A glutamate on a helix of the flagellar protein FliT, from an unclassified Mariprofundus, stood out at the binding site as a negative charge among mostly hydrophobic and amide side chains. The binder was a nanobody, and both chains are numbered sequentially here, without an antibody numbering scheme. All structures and effects on binding described below were predicted by computation, and none was measured.

Target sequence: MKTSPDAVQDQISGCLKALDGLNRCIRGRNWAKLGERDRALNSAMNQLQISVEKLPNLDDNLISQLQSLNLQFRRTQRKLSSLIRAAESDIASLEKGMRKVAMIREALDG

Starting nanobody: DVQLQASGGGSVQAGGSLRLSCVASQNISSLVFIGWYRQVPGSQRERVALITFFGISYAGSVEGRFTISRDNAKNSIYLQMNNLKPEDSAVYYCRAMLRRDYWGQGTQVTVSS

A model of the two together, with the target as the first chain:
């Protein structure tokens, strides 16, 4: 596939759409779709990086768009990490409760 | 213009380690990407490891053995090369991209069996 500034601009737009999709999943706590949307975003970002590596130069407008995309990408990554950490904490609490229930049931049977 | 100075090459036996350094003449936090390529005589330069605004990318042949890192205070990047193999022998170049790409002078790495 040929690499051009226009193709890179299209890829940036694709990354922004993937970011929006992932952000909607995070807000809606759509666990079923999170993995798929995260993989789609990372695939799009990887393709963008490959294309950027092939350009002989980057104008200021393109650099600004890449920097803006990076900021949005990092913001989304932080939101996702926070969501996952909260879920891990909730799971740990539930597992502790389940162990207590198991102990009670065992005592009742004995 | 960005000036890049690569160093740290040398000769080691297979299984050994080396650490390459690249010093940039300007602040490296503003670069679009910076990293390492290598070239064996008669071949094209190939990517080894890059620090980009999306993360760190390694060539498959070096993943798990090489680690790229950055020290912004010293305007430097490093390539820690562990478990070196004869096929890692090459001239290693650092490359940086802002408005255009810039290449440092290479540093030779030779790994003997």
């Amino acid at each position: 596939m040929k690499t051009s500034p226009d193709a890179v601009q299209d890829q940036i737009s694709g990354c922004l759409k993937a970011l929006d999709g992932l952000n909607r999943c995070i807000r809606g706590r759509n666990w079923a779709k999170l993995g798929e949307r995260d993989r789609a975003l990372n695939s799009a970002m990887n393709q963008l990086q490959i294309s950027v590596e092939k350009l002989p130069n980057l104008d200021d407008n393109l650099i600004s768009q890449l920097q803006s995309l990076n900021l949005q990408f990092r913001r989304t990554q932080r939101k996702l990490s926070s969501l996952i950490r909260a879920a891990e904490s909730d799971i740990a609490s539930l597992e502790k409760g389940m162990r207590k229930v198991a102990m009670i049931r065992e005592a009742l049977d004995g | 213009d960005v000036q890049l100075q690569a160093s740290g090459g040398g000769s080691v036996q297979a299984g050994g380690s080396l650490r390459l350094s690249c010093v940039a003449s300007q602040n490296i936090s503003s670069l679009v990407f910076i990293g390492w390529y290598r070239q064996v005589p008669g071949s094209q330069r190939e990517r080894v490891a890059l620090i980009t605004f999306f993360g760190i990318s390694y060539a498959g042949s070096v993943e798990g053995r090489f680690t790229i890192s950055r020290d912004n205070a010293k305007n430097s990047i490093y390539l820690q090369m562990n478990n070196l193999k004869p096929e890692d022998s090459a001239v290693y170049y650092c490359r940086a991209m802002l408005r255009r790409d810039y290449w440092g002078q290479g540093t030779q790495v030779t790994v003997s069996s």

In the starting model, target E53 formed a salt bridge with binder R47, accepted a hydrogen bond to its backbone from binder R95, and lay against binder F33 and L50. In the nanobody's CDR2 loop, F53 and F54 covered a helical surface that included target M45, L48, L66 and L69. In CDR3, M97 and R99 met the target loop around L58. This nanobody was the first working design, meaning the best so far, on which each candidate was built and against which it was judged.

## Candidate 1

The CDR3 mutation R95->L was expected to reduce affinity sharply. Arginine had donated a hydrogen bond to the backbone of target E53, which the shorter, nonpolar leucine side chain cannot do. The variant could not be placed reliably on the target, so the loss of that bond was only a plausible explanation.

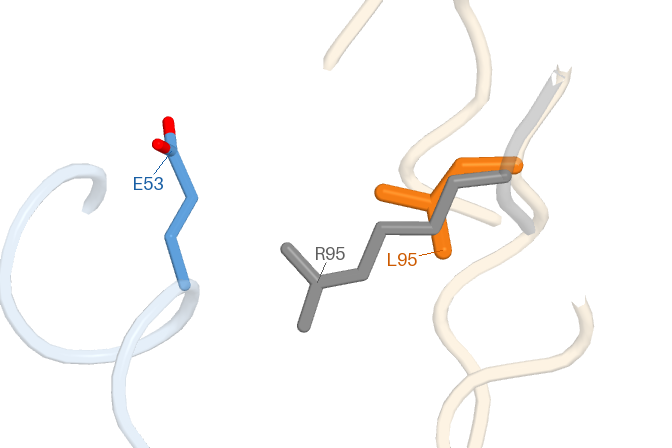
Binder R95->L is shown near target E53 with the variant laid onto the earlier pose, the old side chain in gray, the new one in orange and the target in blue. Here and below, any dashes link polar atoms that lie close in one sampled model; the discussion ignores those that don't recur across predictions.

## Candidate 2

Combining F33->I in CDR1 with F54->L in CDR2 gave a poorer predicted binder. Binder F33 had rested on target V52 and E53, and binder F54 on target M45, L48, Q49 and L69. Both replacements stayed hydrophobic but gave up a broad aromatic face, perhaps covering the helices less well. No dependable pose emerged, and the effects of the mutations could not be separated.

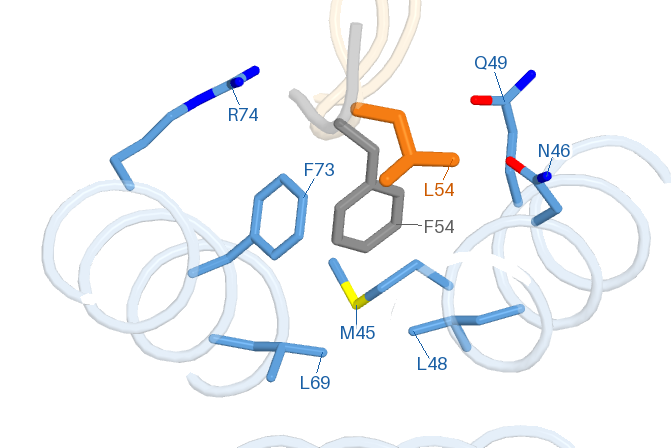
Binder F54->L is shown with target M45, L48, Q49 and L69.

## Candidate 3

With F53->K in CDR2, the nanobody was a much poorer predicted binder. The phenylalanine had lain against target L66 and N70 while its backbone hydrogen-bonded to target R74. Lysine would bring a positive charge near both a leucine and an arginine, probably an unfavorable setting, although the variant's binding geometry was too uncertain to confirm this.

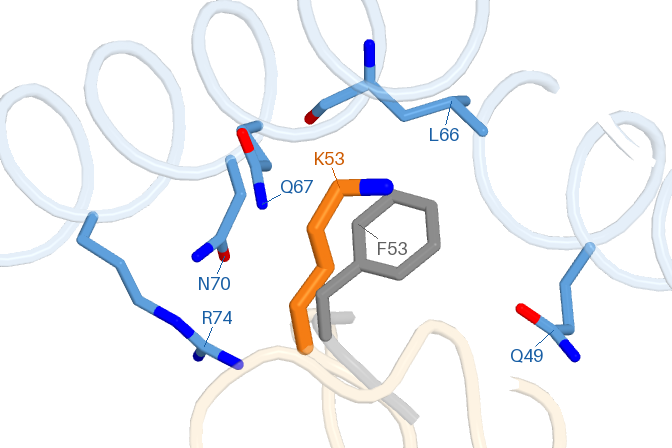
Binder F53->K, laid onto the earlier pose, is shown with target L66, N70 and R74.

## Candidate 4

The CDR3 pair R95->K and R99->F was expected to reduce affinity greatly. Lysine kept the charge of binder R95, but with less reach for the backbone of target E53. Binder R99 had made a main-chain hydrogen bond with target L58 and a salt bridge with target D60, and phenylalanine cannot form the latter. Either change could have mattered, and the model offered no reliable pose.

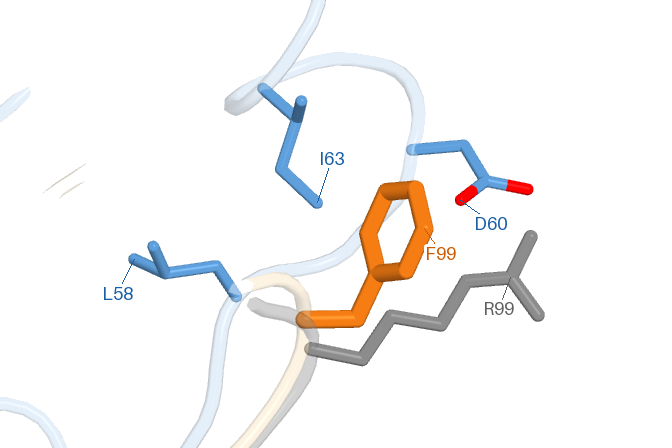
Binder R99->F, laid onto the earlier pose, is shown with target L58, D60 and I63.

## Candidate 5

Introducing L50->Q and F54->S into CDR2 produced a far poorer predicted binder. Binder L50 had touched target E53, and binder F54 had covered the patch around target M45 and L48. The polar replacements presumably removed useful nonpolar surface, with serine much too small to fill the ring's space. Here too the complex could not be modelled with confidence.

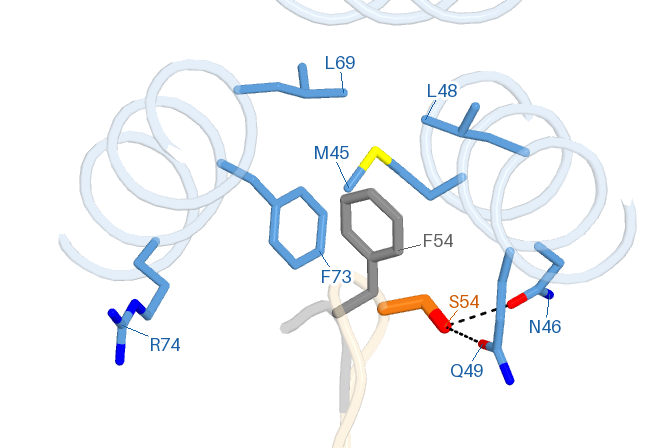
Binder F54->S is shown with target M45, L48, Q49 and L69.

## Candidate 6

Together, L31->F in CDR1 and F53->L in CDR2 were expected to enhance affinity. Binder position 31 had no persistent target contact before or after. Binder L53 preserved the phenylalanine's contacts with target L66 and N70, along with the backbone hydrogen bond to target R74. A smaller hydrophobic side chain may have fitted more comfortably, but the unchanged contacts did not explain the gain. Both mutations entered the working design.

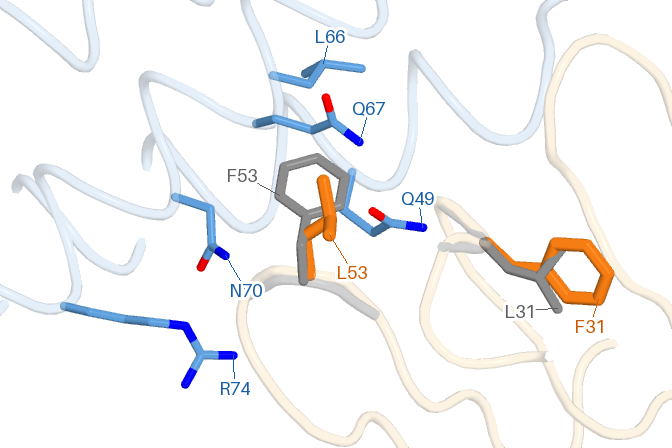
Binder F53->L and L31->F are shown with target Q49, L66, N70 and R74.

## Candidate 7

The candidate carrying F54->Y in CDR2 and M97->R in CDR3 was a better predicted binder. In the working design, F54 had contacted target M45, L48, L69 and N70. Tyrosine lay instead against target M45, N46, Q49 and F73 and hydrogen-bonded to N46, as suits a ring with a polar tip. Binder R97 kept the methionine's contact with target L58 and added hydrogen bonds to the backbone of target V52, L55 and P56. Where a helix gives way to a loop, exposed carbonyl oxygens make good partners for arginine.

Nearby, the backbone of binder S30 gained a hydrogen bond to target Q67, binder V32 moved from target L58 to L66, and binder L53 shifted its packing from target N70 to L48. Binder L50 lost contact with target E53. Both mutations were carried forward, although this comparison could not divide the credit.

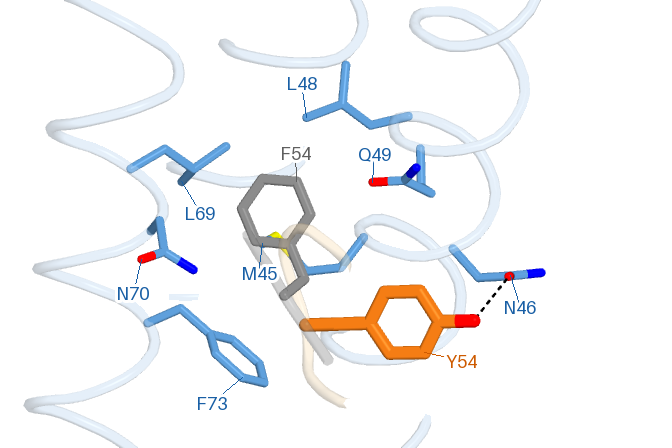
Binder F54->Y is shown with target M45, N46, Q49 and F73.

## Candidate 8

On its own, R100->N in CDR3 was expected to reduce affinity. Both side chains only grazed target P56 and N57, so direct contacts explained little. Elsewhere, binder S30 lost its bond to target Q67, and binder V32 left target I63 and L66 for L58, suggesting an indirect effect on how the nanobody sat.

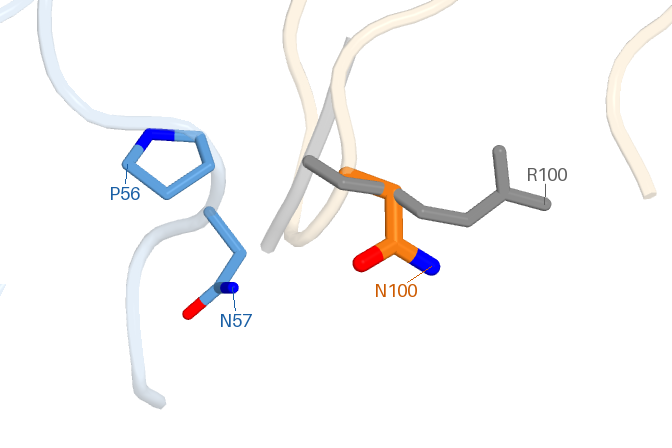
Binder R100->N is shown with target P56 and N57.

## Candidate 9

Pairing L53->I in CDR2 with D101->E in CDR3 yielded a poorer predicted binder. Isoleucine kept the backbone hydrogen bonds to target Q49 and N70 and the packing against L48 and Q49, but exchanged target L66 for M45. Its branch, closer to the backbone than leucine's, may have made it harder to span the helices. The acidic residue at binder position 101 remained peripheral, though it now brushed the like-charged target E53 instead of P56.

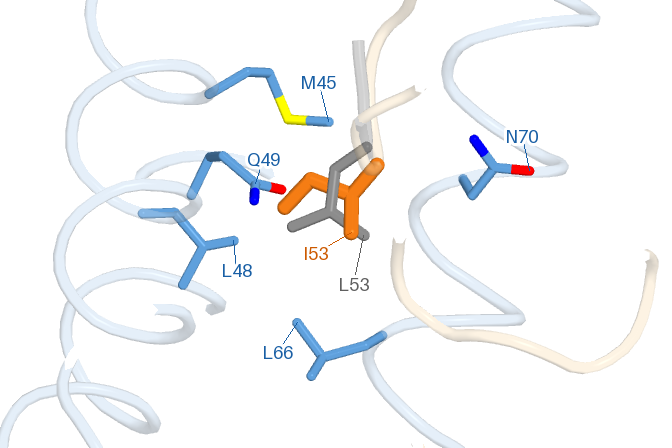
Binder L53->I is shown with target M45, L48, Q49, L66 and N70.

## Candidate 10

The mutations L53->V in CDR2 and L98->V in CDR3 were expected to reduce affinity substantially. Binder V53 touched only target N70, giving up leucine's backbone hydrogen bonds and its contacts with target L48, Q49 and L66. Binder L98 had rested on target I63, which the shorter valine scarcely reached. Trimming both side chains probably loosened the fit, and a new hydrogen bond from binder Y37 to target E53 did not make up for it.

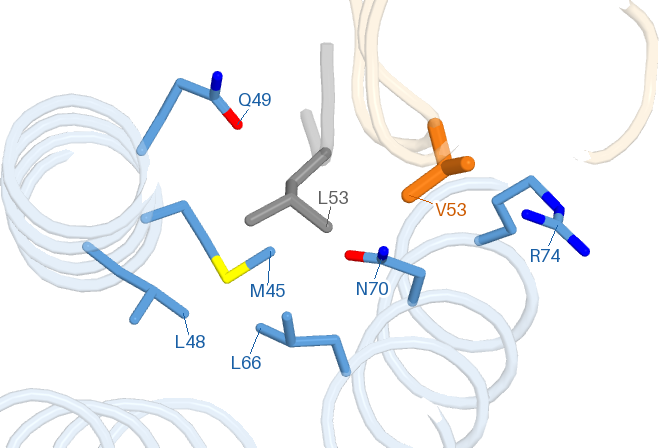
Binder L53->V is shown with target L48, Q49, L66 and N70.

## Candidate 11

The single CDR1 mutation F33->Y made a better predicted binder. Phenylalanine had contacted target V52 and E53, whereas tyrosine lay against E53 alone. Binder R95 meanwhile exchanged its bond to that glutamate's backbone for a salt bridge with its side chain. The tyrosine hydroxyl showed no hydrogen bond to the target, so it may have helped indirectly by favoring this charge pairing. Binder V32 lost contact with target I63, and binder R97 lost its bond to target P56. The working design took on Y33.

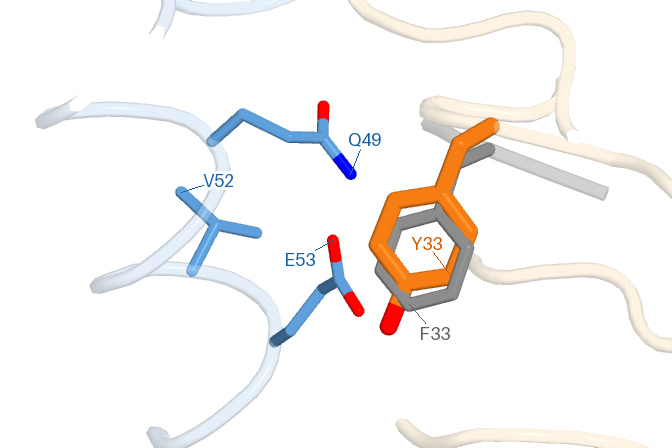
Binder F33->Y is shown with target Q49, V52 and E53.

## Candidate 12

In CDR3, R97->H with R100->Q was expected to reduce affinity markedly. Histidine still touched target L58, but arginine's hydrogen bonds to the backbone of target V52 and L55 disappeared, plausibly because the ring was too short to reach. Binder position 100 stayed at the fringe of target P56 and N57. The contacts pointed toward binder position 97, though the second mutation could also have contributed.

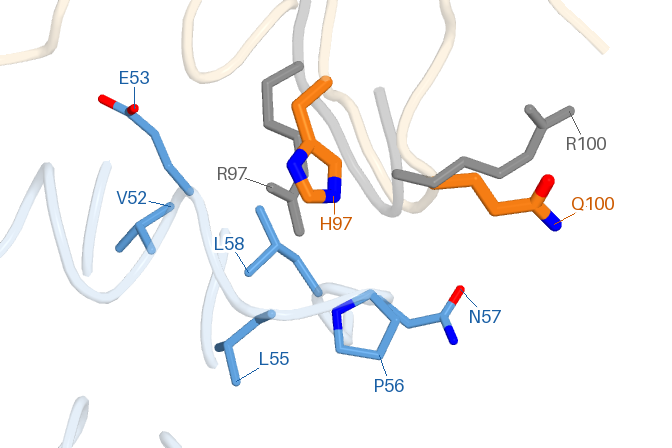
Binder R97->H and R100->Q are shown with target V52, L55, P56, N57 and L58.

## Candidate 13

With Y33->W in CDR1, the candidate was a poorer predicted binder. Tryptophan spread beyond target E53 onto Q49 and V52, but the salt bridge between binder R95 and target E53 was lost. The bulkier ring may have disturbed the arrangement around the glutamate, at a cost that the extra packing did not repay.

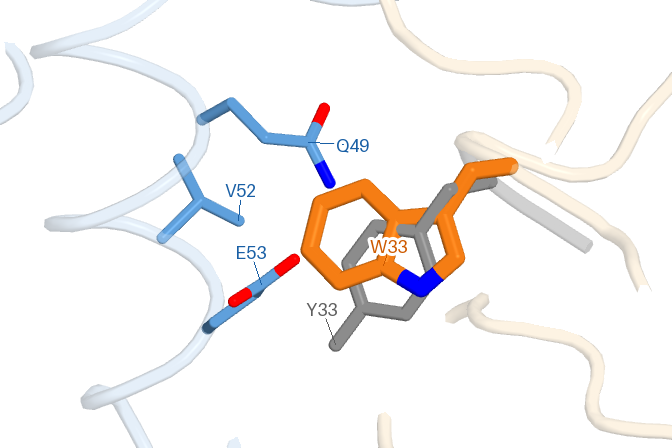
Binder Y33->W is shown with target Q49, V52 and E53.

## Candidate 14

Making L53->Q in CDR2 alongside L98->I in CDR3 gave a much poorer predicted binder. Glutamine touched and hydrogen-bonded to target N70 but abandoned target L48, Q49 and L66, and the neighboring binder Y54 lost its bond to target N46. Binder position 98 remained marginal to target L58 and I63. A polar amide in place of a partly buried leucine was the likelier cause, although it was not tested alone.

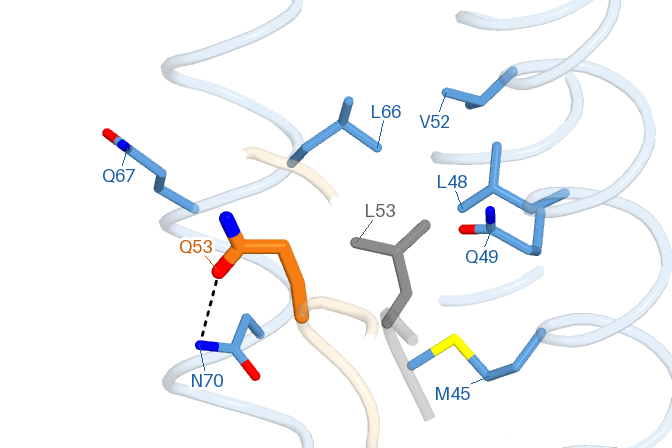
Binder L53->Q is shown with target L48, Q49, L66 and N70.

## Candidate 15

The lone mutation L53->W was expected to reduce affinity strongly. Tryptophan retained leucine's packing partners and added target V52 and N70, yet the backbone hydrogen bonds to target Q49 and N70 were gone. Binder R95 also returned from its salt bridge to the backbone of target E53. The large ring probably held CDR2 out of position, so touching more residues brought no advantage.

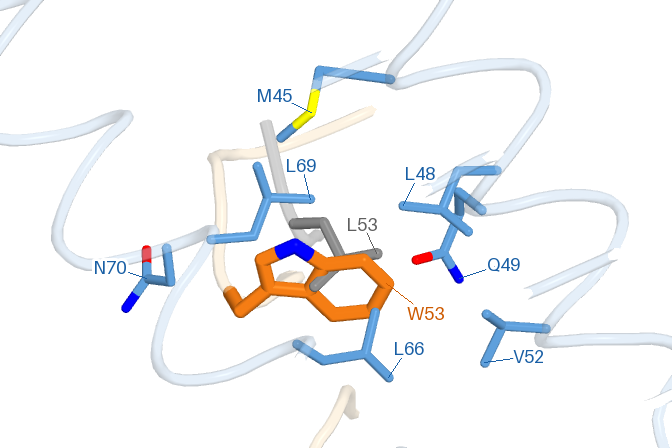
Binder L53->W is shown with target L48, Q49, V52, L66 and N70.

## Candidate 16

Restoring the starting residue through R97->M produced a far poorer predicted binder. Methionine kept the contact with target L58 but could not donate hydrogen bonds to the backbone of target V52 and L55. The backbone bonds from binder S30 to target Q67 and from binder L53 to target Q49 also vanished. This reversion isolated the value of the arginine in the working design and suggested that its polar tip helped to seat the wider interface.

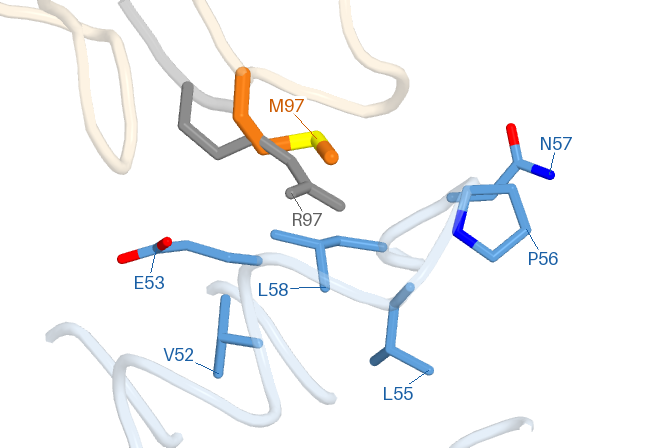
Binder R97->M is shown with target V52, L55, P56 and L58.

## Candidate 17

Jointly, Y33->Q in CDR1 and R99->S in CDR3 were expected to reduce affinity by a large margin. Glutamine contacted target V52 and E53 and bonded to the backbone of target Q49, while serine preserved the main-chain bond with target L58. These local contacts gave no clear reason for the decline. It may have reflected changes in CDR2, where binder L53 lost target L48 and its bond to N70, and binder Y54 lost its bond to target N46.

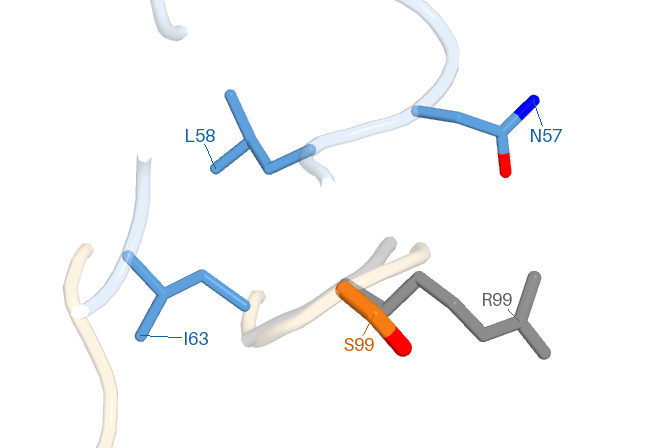
Binder R99->S is shown with target N57, L58 and I63.

## Candidate 18

The adjacent CDR2 mutations L53->Y and Y54->Q made a much poorer predicted binder. Binder Y53 formed hydrogen bonds with target L48 and Q49 and reached M45, but no longer touched L66. Binder Q54 stayed against target M45 and F73 while losing Q49 and N46, including the hydrogen bond. Moving the aromatic ring by one position apparently matched the surface less well, though neither mutation could be blamed individually.

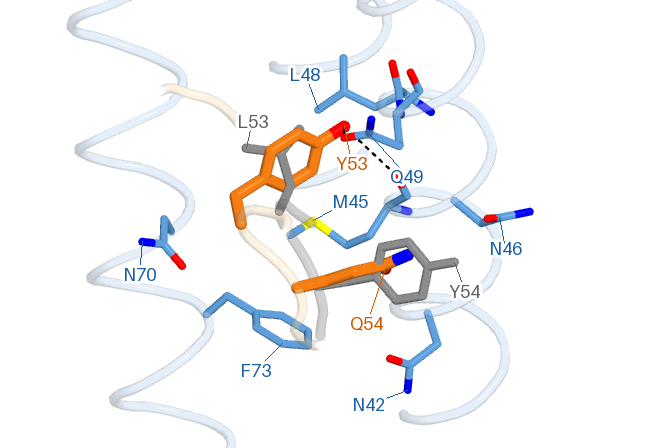
Binder L53->Y and Y54->Q are shown with target M45, N46, L48, Q49, N70 and F73.

## Candidate 19

The combination of Y33->E in CDR1 and R99->E in CDR3 was expected to reduce affinity severely. Where tyrosine had rested on target E53, binder E33 now placed a like charge close by, making repulsion a likely contributor. Binder E99 kept the main-chain bond with target L58, although its reversed charge may have been unwelcome near target D60. In CDR2, hydrogen bonds to target Q49 and N46 were also lost.

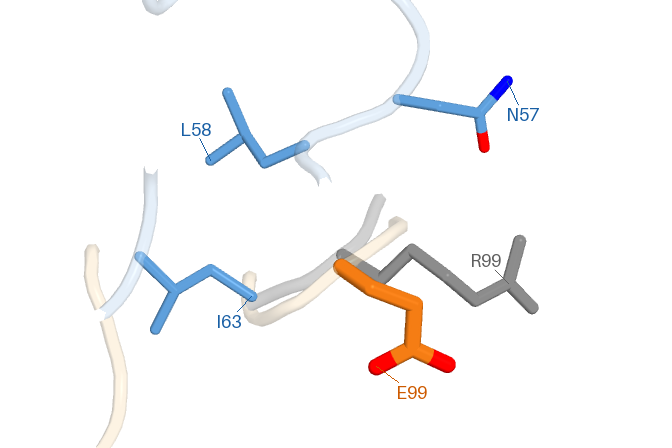
Binder R99->E is shown with target N57, L58 and I63.

## The resulting design

Candidate 11 was the best design overall and a far better predicted binder than the starting nanobody. It carried L31->F, F33->Y, F53->L, F54->Y and M97->R, and its interface was modelled with confidence.

Final nanobody: DVQLQASGGGSVQAGGSLRLSCVASQNISSFVYIGWYRQVPGSQRERVALITLYGISYAGSVEGRFTISRDNAKNSIYLQMNNLKPEDSAVYYCRARLRRDYWGQGTQVTVSS

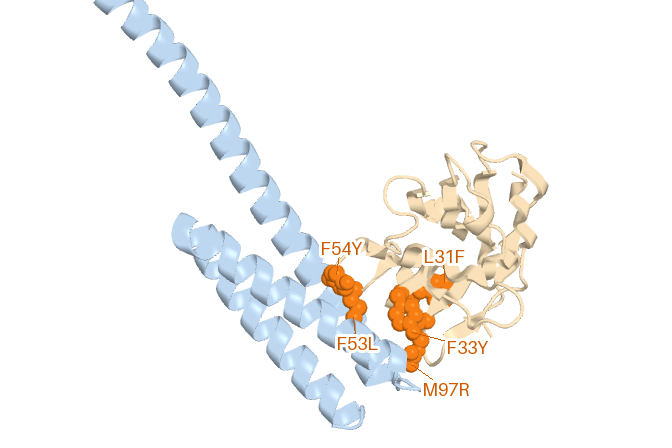
The whole final complex is shown with the target in pale blue, the binder in pale orange and the side chains that differ from the start as orange spheres.

## What this target wanted from a binder

Around target E53, the predictions favored positive charge beside an aromatic ring. Binder R47 and R95 supplied the salt bridges, although R47 was never varied, and tyrosine at binder position 33 outperformed both phenylalanine and tryptophan. At the adjoining target loop they favored arginine at binder position 97, long enough to lie against target L58 while bonding to the backbone of V52 and L55. Binder R99 held that loop through its main chain, and its side chain was never changed alone. Binder R100 was preferred to asparagine despite little direct contact.

On the target helices, the models favored leucine at binder position 53, which spanned target L48 and L66 while its backbone bonded to Q49 and N70. Lysine and tryptophan each fared much worse than the residue they replaced, and isoleucine, valine, glutamine and tyrosine appeared only in poorer double mutants. At binder position 54, tyrosine covered target M45 and F73 and bonded to N46, though its separate contribution was not established.

The predictions argued against acidic side chains near target E53, against replacing binder R95 or R97, and against giving up the rings at binder positions 33 and 54, the evidence on acids and lost rings coming from paired mutations. They also disfavored extra bulk that gained packing at the expense of a salt bridge or backbone hydrogen bonds.